A nanobody against a Bacillales group-specific protein

A tyrosine ends the target chain, and its aromatic ring is the landmark of the site considered here. The target, a group-specific protein from Bacillales (possibly one domain of it), presents this tyrosine alongside a phenylalanine, a helix and loops bearing aspartates. Structures and binding outcomes alike are computed here, and none has been measured.

Target sequence: MLKRVLLHICIFLLFSPNTMAQTQEIQIFDINQDMVIKHLPISTDIQQEVEYILKGINGVYVKYNPIPNTGLMIRIPLEPTIMVRTQWFDDLVDEVTLIFTDHESPYLMVFDDENKPYFLTFKGDTIKLLTLLNFY

Starting nanobody: QVQLQESGGGLVQPGGSLRLSCAASGSSIRNYYMGWYRQAPGKQRELVAAISDAGGTAYADSVKGRFTISRDNAKNTVYLQMNSLKPEDTAVYYCTALRVGRGEQYWGQGTQVTVSS

Co-folded model of the target and the binder:
């Protein structure tokens, strides 16, 4: 819990301090502008699409700096939690952060039960999720 | 910077077909999510179809099974094949390009589609 709160504080210092009180909503953070640019409610359709993405996890993100200097992060709370069982991560997940950069495929961040962050790659297309988020 | 130009609109009878094209210039669309929106007079702009850089697609419920989005990265062009057209499909159709990692979105000027007897 404390490590997750500290990591969320670091991400939320990039987002906004007030977003910690809204754990049941989706937040879209623009790294370039250093701000949350959109808030959305969670929904069953979005939860199902995130579950599809989580089932597509196929490795660990191994680049030098997993939190990029530019790009977009989409924090999606999950209710109910989703059990993720892979060789790289095996735990209940109560949120997923999707990370979009300019030069590579998106990847994701999740926390384990000790609030340690894991950055994971996945197979699967984000187009349906982005459509559900009204990103167009 | 990406510039988008739509073409292929026009007048067509109900049940007919049209193929819209969106030609991009200025940059390759290879890394862009591409989409088609439409707007009828007095209505809000709505998503019709979208296609990711990896080729995944999404469609509005009102057009599923009738419309197909595709891309040809070598020609820097996105297409919307519209079949079984209905009067409700009458609108200006806009092409859009989205670079998610940069937060950049570009729009074309639109092409009119009119479905009428």
């Amino acid at each position: 819990m404390l490590k997750r709160v500290l990591l969320h504080i670091c991400i939320f210092l990039l987002f906004s301090p007030n977003t910690m009180a809204q754990t049941q909503e989706i937040q879209i953070f623009d790294i370039n502008q250093d701000m949350v640019i959109k808030h959305l409610p969670i929904s069953t359709d979005i939860q199902q699409e995130v579950e599809y993405i989580l089932k597509g996890i196929n490795g660990v993100y191994v680049k030098y700096n997993p939190i990029p200097n530019t790009g977009l992060m989409i924090r999606i709370p999950l209710e109910p939690t989703i059990m993720v069982r892979t060789q790289w991560f095996d735990d209940l997940v109560d949120e997923v952060t999707l990370i979009f950069t300019d030069h590579e495929s998106p990847y994701l961040m999740v926390f384990d039960d000790e609030n340690k962050p894991y950055f994971l790659t996945f197979k699967g297309d984000t187009i349906k999720l982005l459509t559900l988020l009204n990103f167009y | 910077q990406v510039q988008l130009q739509e073409s292929g609109g026009g007048l067509v009878q109900p049940g007919g077909s049209l193929r819209l094209s969106c030609a991009a210039s200025g940059s390759s669309i290879r890394n862009y999510y591409m989409g088609w929106y439409r707007q009828a007079p007095g209505k809000q702009r709505e998503l019709v179809a979208a296609i990711s850089d990896a080729g995944g697609t999404a469609y509005a419920d009102s057009v599923k099974g009738r419309f197909t989005i595709s891309r040809d990265n070598a020609k820097n062009t996105v297409y919307l094949q519209m079949n079984s057209l209905k009067p409700e499909d009458t609108a200006v159709y806009y092409c859009t390009a989205l670079r998610v990692g940069r937060g950049e979105q570009y729009w074309g000027q639109g092409t009119q589609v009119t479905v009428s007897s």

Numbering runs sequentially along each chain and follows no antibody scheme. Swaps are always in the binder, and target residues are marked as such. Initially, the binder's CDR1 and CDR2 loops face the target helix around I127, while CDR3 reaches target F100, D102, F135 and Y136. Each design is built on and compared with the working design, the best so far, beginning with the starting nanobody.

1. S52H, in CDR2, is predicted to bind much more weakly. The original serine hydrogen-bonds to target D125 and rests against target I127, whereas with histidine the complex has no reliable arrangement. An imidazole ring may be too large to sit where the small hydroxyl does. The serine stays.

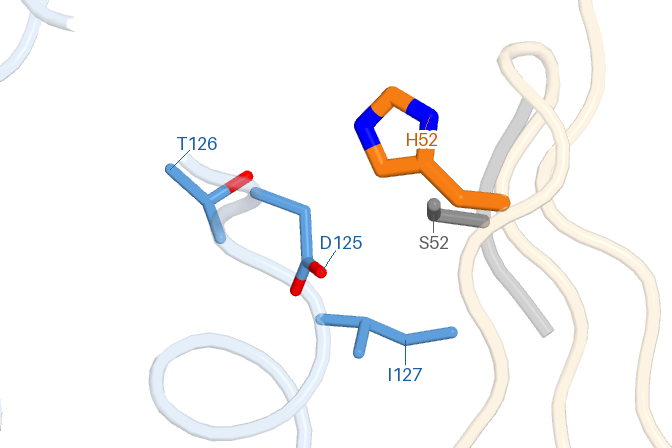
S52H beside target D125, T126 and I127, with the old side chain gray, the new one orange and target residues blue, as in all close-ups. Only one of the repeated predictions is pictured each time, with dashes for its possible hydrogen bonds; the text follows the consensus of the predictions, so the two can differ.

2. With G101A in CDR3, the nanobody is predicted to bind more tightly. Glycine only grazes the target, while alanine settles against target F100, T101 and D102. The added methyl probably fills a small gap and may also restrain the loop. This becomes the working design.

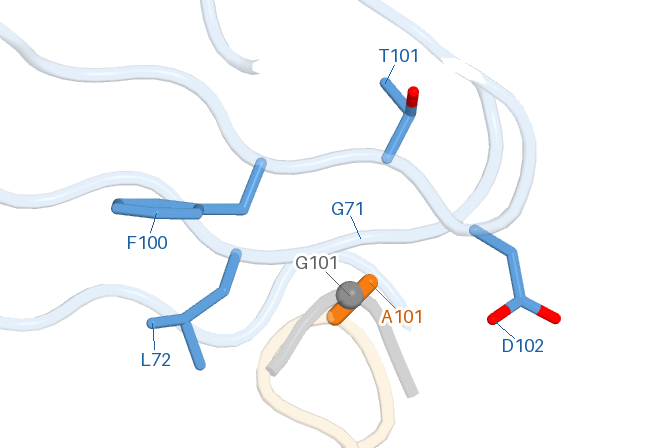
G101A among target G71, L72, F100, T101 and D102.

3. The CDR2 swaps S52I, T57V and A58P together give much weaker predicted binding, with no dependable pose. Binder T57 and A58 had only brushed the target helix, but isoleucine cannot reproduce the serine's hydrogen bond to target D125. Proline may also distort the backbone, and the effects cannot be separated. None is kept.

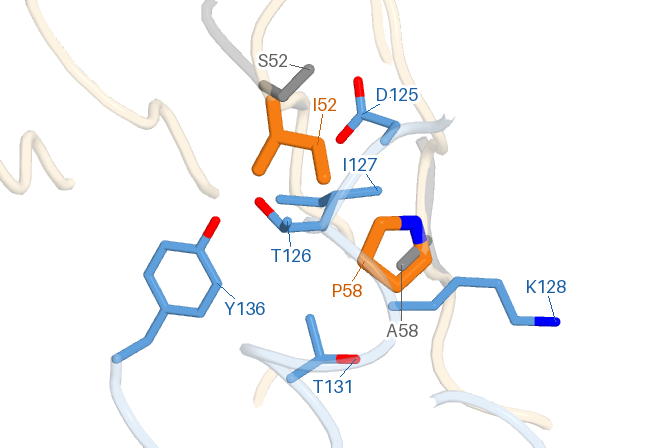
A58P and S52I, overlaid on the working design's pose, near target D125, I127, K128 and T131.

4. Combining I51E in CDR2 with L98F and R99Q in CDR3 yields a design predicted to bind more weakly. Binder position 51 remains marginal, and phenylalanine meets target F135 and Y136 as leucine did. Glutamine, however, reduces the salt bridge with target D102 to a hydrogen bond. Binder Y37 and Q105 also stop packing against target Y136, and binder V100 leaves target F135. Either the lost charge or the disturbed packing could explain why the set is dropped.

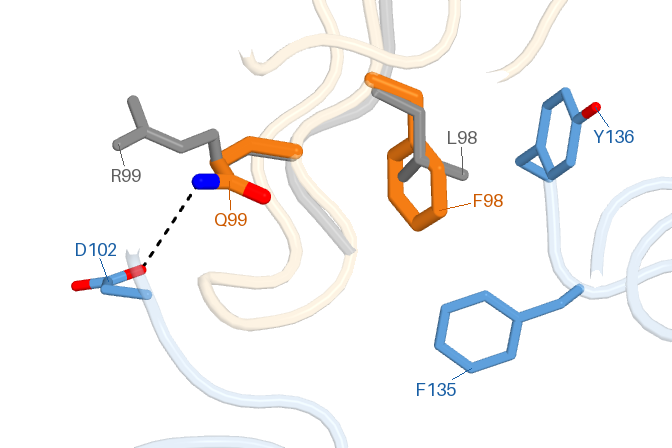
L98F and R99Q with target D102, F135 and Y136.

5. L98E alone is predicted to bind more weakly. Leucine lies against both target F135 and Y136, but glutamate holds only the tyrosine, from which binder Q105 also withdraws. A carboxylate is probably a poor partner for this aromatic patch, and leucine is retained.

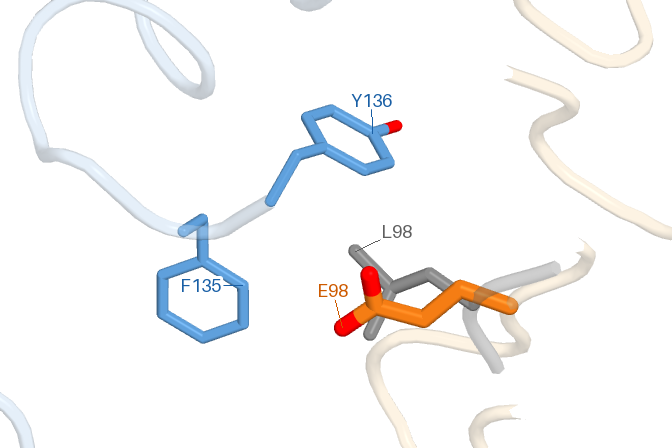
L98E next to target F135 and Y136.

6. When Y33D in CDR1 joins A50P and A58K in CDR2, predicted binding is much weaker and no trustworthy pose emerges. Binder Y33 had hydrogen-bonded to target T126 and covered target I127 and L130, while binder A50 touched target I127 and Y136. Aspartate gives up that hydrophobic cover, proline may strain the backbone, and lysine could repel the nearby target K128. All are discarded.

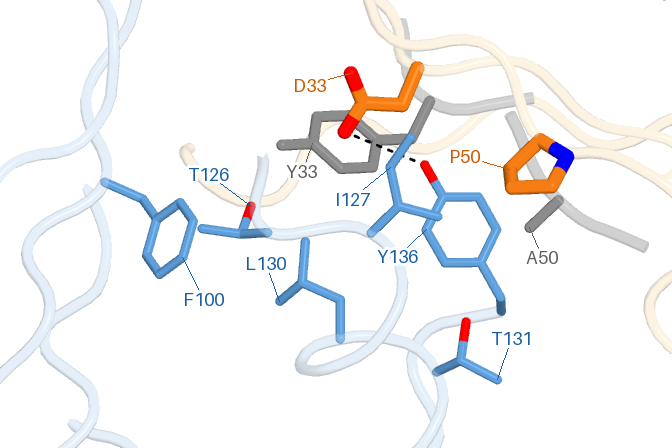
Y33D and A50P near target T126, I127, L130 and Y136.

7. A50W, in CDR2, is predicted to bind more weakly. Alanine contacts target I127 and Y136, whereas tryptophan keeps only I127, and binder L47 in the framework parts from target T131. A new hydrogen bond from the backbone of binder A101 to target N32 does not compensate. The indole's shape seems to fit poorly here, so the working design is unchanged.

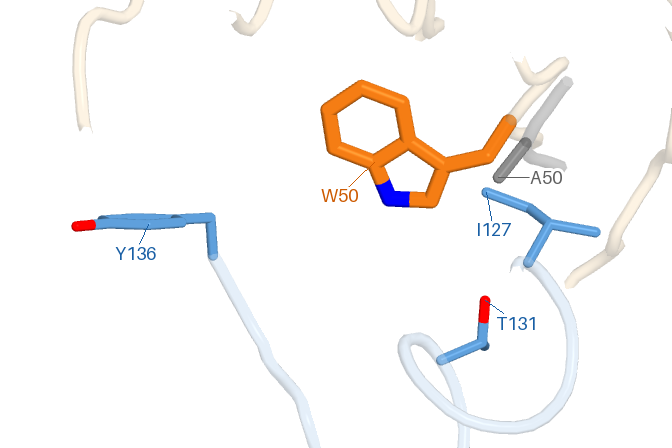
A50W with target I127, T131 and Y136.

8. Y33T in CDR1, together with R99G and A101M in CDR3, leads to much weaker predicted binding and an uncertain pose. The swaps remove the ring that lies on target I127 and L130 and the charge that pairs with target D102. They also put a long side chain where a methyl sufficed beside target F100. Any of these could matter, and none is carried forward.

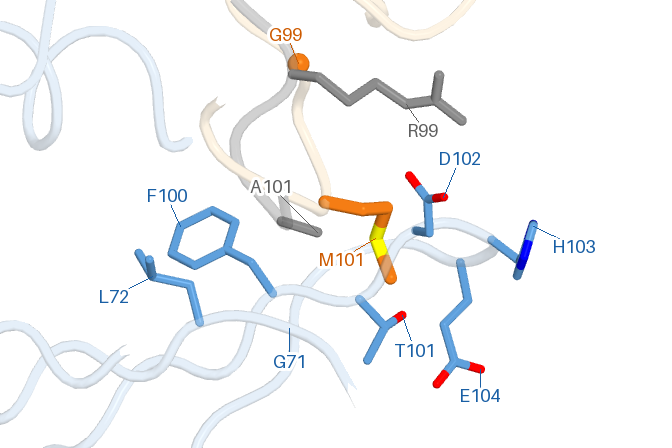
A101M and R99G, overlaid on the working design's pose, near target F100, T101 and D102.

9. A design carrying Y33E, S52N and R102H, one in each CDR, is predicted to bind much more weakly. No convincing complex forms. The original residues bonded to target T126, D125 and D102, respectively. Glutamate brings charge to a partly hydrophobic surface, asparagine is larger than serine, and mostly neutral histidine is a poor substitute in a salt bridge. The set is dropped without any one swap being singled out.

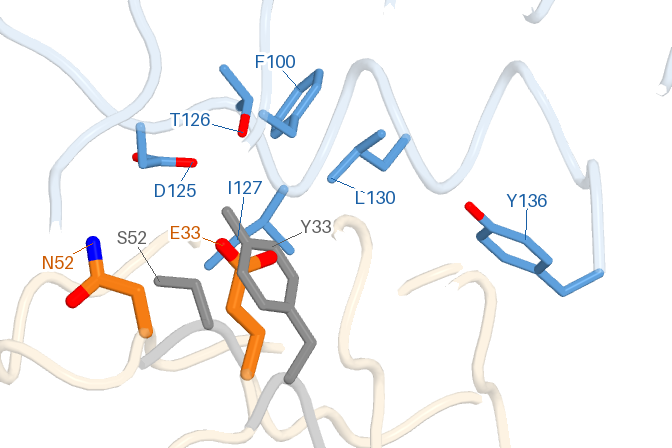
Y33E and S52N near target D125, T126, I127 and L130.

10. S52T is predicted to bind much more weakly, and again the pose is unreliable. Threonine retains a hydroxyl that could in principle bond to target D125 as serine does. Taken with the histidine result, this suggests that the space beside target I127 is too tight even for an extra methyl. Serine remains.

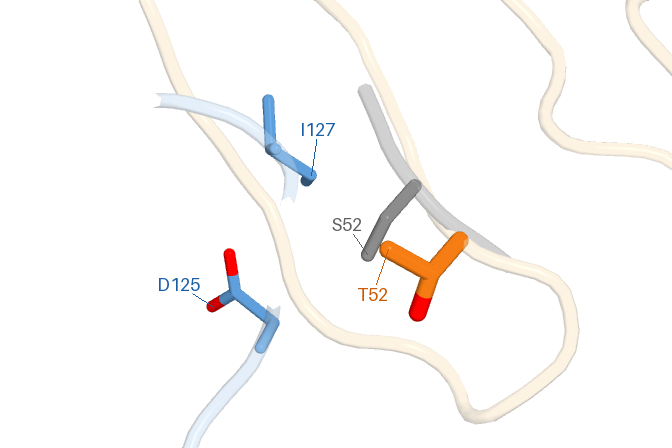
S52T beside target D125 and I127.

11. With N31I and M34F in CDR1 and A58V in CDR2, the design is predicted to bind more tightly. Isoleucine reaches target D102 where asparagine had no steady contact, and phenylalanine just skims target Y136. Valine lies against target I127 and K128, which alanine only brushed. Binder V100 shifts from target F135 to L130, while binder L47 loses target T131 and binder A101 loses target F100. Better hydrophobic filling is a plausible cause, though no swap is isolated. All three enter the working design.

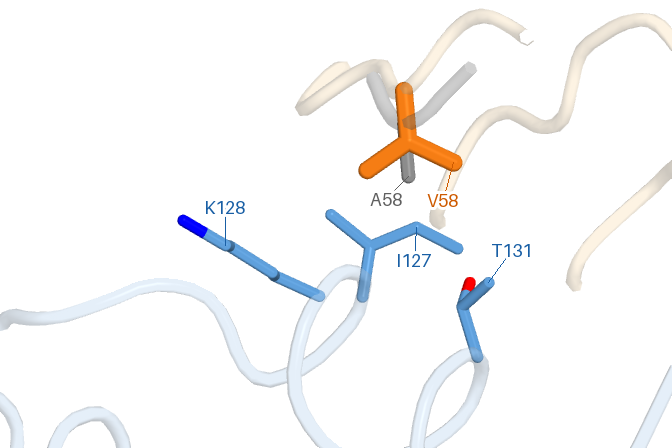
A58V with target I127, K128 and T131.

12. Y33I, G56S and L98Y, spread across the three CDRs, give weaker predicted binding. Isoleucine keeps target Y136 but forfeits the hydrogen bond to target T126 and the packing on target I127 and L130. Serine bonds to target D125, as the glycine backbone did, and the new tyrosine preserves leucine's aromatic partners. Binder A50 also leaves target I127, and binder D53 comes close to the like-charged target D125. A poorer fit along the helix may be responsible, and the swaps are not kept.

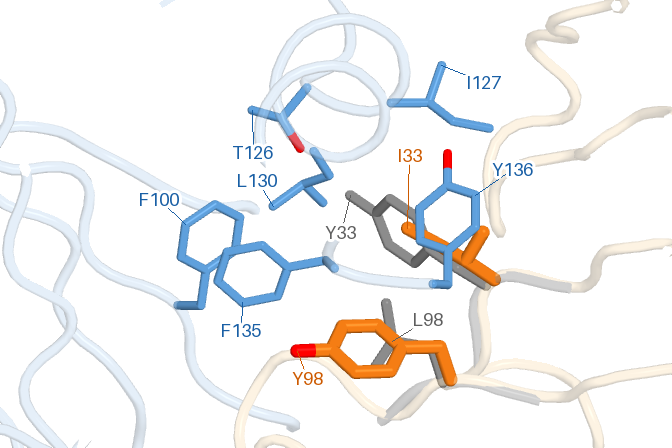
Y33I and L98Y near target T126, I127, L130, F135 and Y136.

13. G35S in CDR1, A50Y in CDR2 and G103N in CDR3 produce a design predicted to bind more tightly. Serine, like glycine, hardly reaches target Y136. Tyrosine keeps alanine's contacts with target I127 and Y136, and adds both packing on target F135 and a hydrogen bond to its backbone. Asparagine meets target I37 and F135, where glycine had no lasting contact. Binder V100 returns from target L130 to F135, and the backbone of binder A101 bonds to target N32, although binder Y33 releases target I127 and Y136. The gain may come from enclosing target F135, with tyrosine making a hydrogen bond that tryptophan did not. The whole set joins the working design.

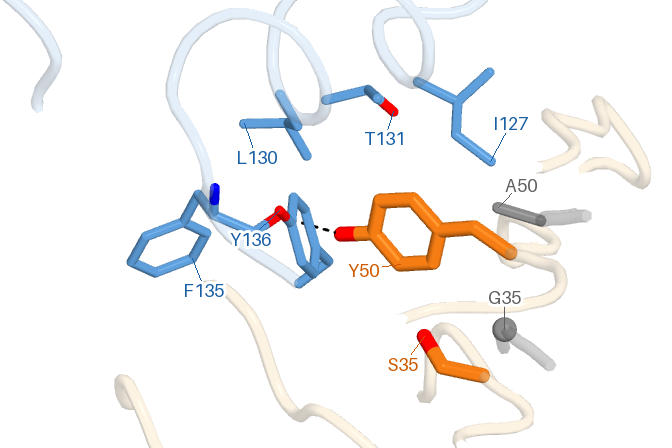
A50Y and G35S near target I127, F135 and Y136.

14. Y33F in CDR1 with S52L and T57K in CDR2 is predicted to bind much more weakly, leaving no credible pose. The first two swaps remove the hydroxyls suited to bonding with target T126 and D125, while binder T57 had scarcely met target I127. Since other swaps of binder S52 are damaging alone, this design says little about phenylalanine or lysine. It is set aside.

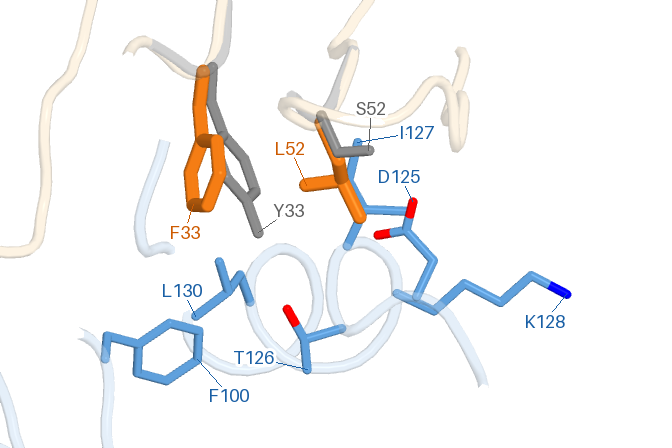
Y33F and S52L, overlaid on the working design's pose, near target D125, T126, I127 and L130.

15. For N103F in CDR3, predicted binding is weaker. The ring keeps asparagine's contacts with target I37 and F135 and adds target L72, while binder V100 gains target L130. However, binder V58 loses target K128 and T131, and binder A101 loses its hydrogen bond to target N32. The larger side chain may shift the nanobody, trading local packing for fit elsewhere. Asparagine stays.

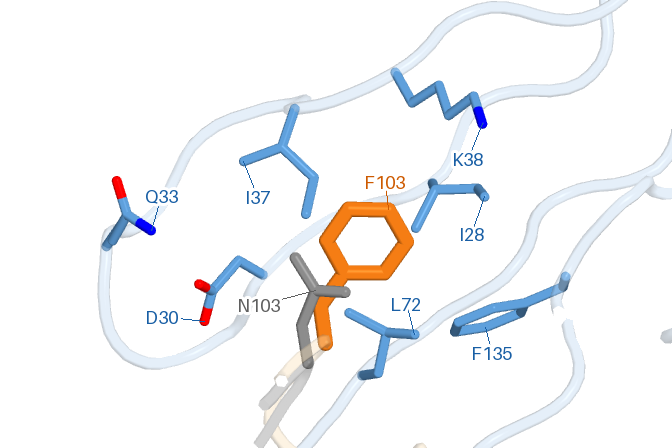
N103F with target I37, L72 and F135.

16. S52R and G56D in CDR2, plus L98R in CDR3, are predicted to make binding much weaker, and the pose cannot be trusted. Binder S52 and the backbone of binder G56 had both bonded to target D125. Arginine offers that aspartate an opposite charge but is probably too bulky, and the new aspartate may repel it. The other arginine replaces leucine against target F135 and Y136. None is adopted.

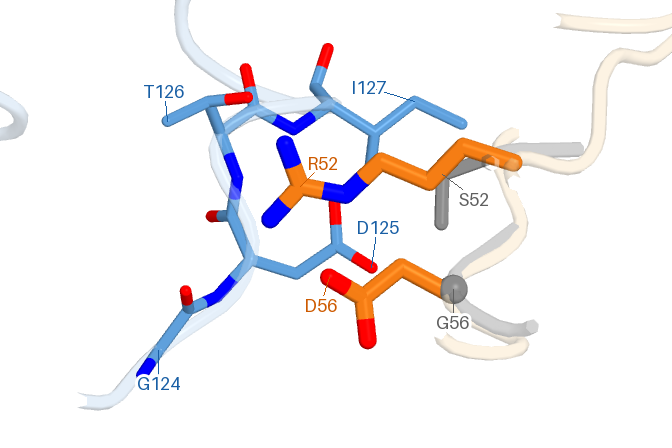
S52R and G56D, overlaid on the working design's pose, near target G124, D125, T126 and I127.

17. The design with Y50P in CDR2 and A101K and R102K in CDR3 is predicted to bind much more weakly. Its placement is uncertain. Proline removes the ring spanning target I127, F135 and Y136. One lysine may crowd alanine's place beside target T101 and D102, and the other replaces an arginine that by now hydrogen-bonds to target N32. The working design stands.

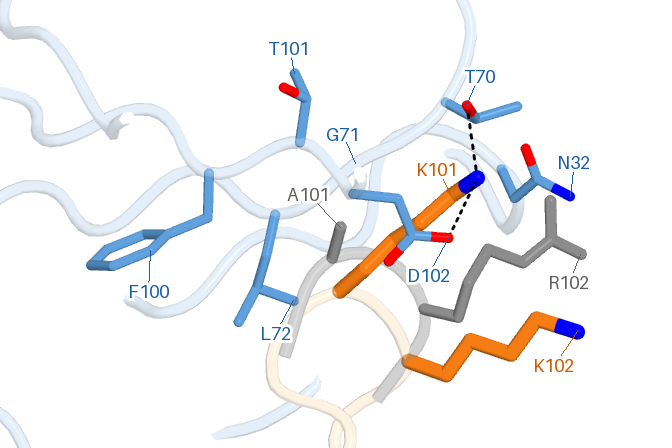
A101K and R102K near target N32, T101 and D102.

18. I31N, Y50A and A101G restore a starting residue in each CDR, and the result is predicted to bind much more weakly. Binder position 31 loses only a glancing contact with target D102. Alanine gives up the packing and hydrogen bond at target F135, while glycine loses the bond to target N32 and its hold on target T101 and D102. Binder N103 also leaves target I37 and F135. New packing by binder Y33, S35 and R102 does not make up the difference, which suggests that positions 50 and 101 help organize the interface. The reversions are not kept.

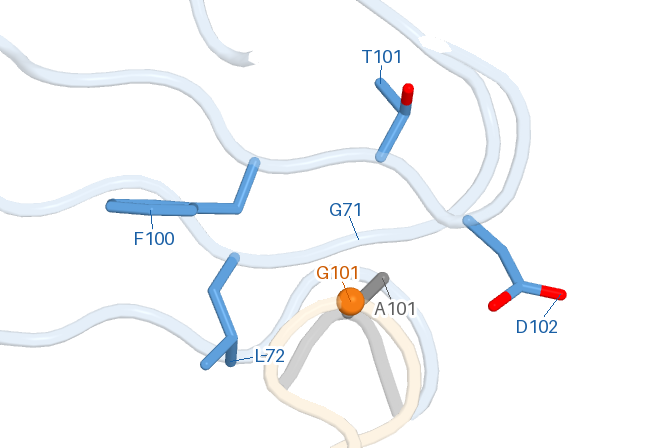
A101G among target G71, L72, F100, T101 and D102.

Design 13 is the best overall, carrying N31I, M34F, G35S, A50Y, A58V, G101A and G103N. It is predicted to bind much more tightly than the starting nanobody, and its modelled interface is confident.

Final nanobody: QVQLQESGGGLVQPGGSLRLSCAASGSSIRIYYFSWYRQAPGKQRELVAYISDAGGTVYADSVKGRFTISRDNAKNTVYLQMNSLKPEDTAVYYCTALRVARNEQYWGQGTQVTVSS

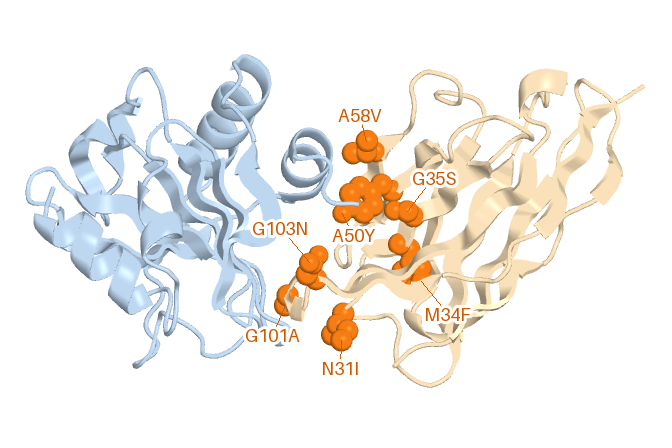
The final complex, with the target pale blue, the binder pale orange and side chains that differ from the start shown as orange spheres.

The predictions favor a binder that surrounds target F135 and Y136 with uncharged side chains. Binder Y37 and Y50 supply rings and hydrogen bonds to the target backbone, supported by binder L47, L98, V100 and N103. At target D125 they favor serine at binder position 52, the most clearly sensitive position tested, with the backbone of binder G56 nearby. Along the helix, binder Y33 bonds to target T126 and covers L130, while binder V58 adds compact hydrophobic packing. Near target D102 and N32, the preferred arrangement is a small alanine at binder position 101 with arginines at 99 and 102. Of the adopted swaps, only G101A is tested alone, so the others are supported as sets.

The predictions disfavor enlarging binder S52, even to threonine, and placing glutamate at binder position 98, tryptophan at 50 or phenylalanine at 103. Replacing binder Y33 or the CDR3 arginines, or putting proline in CDR2, also fares poorly, though only ever in combination with other swaps. Added bulk appears useful only where it leaves the rest of the interface well seated.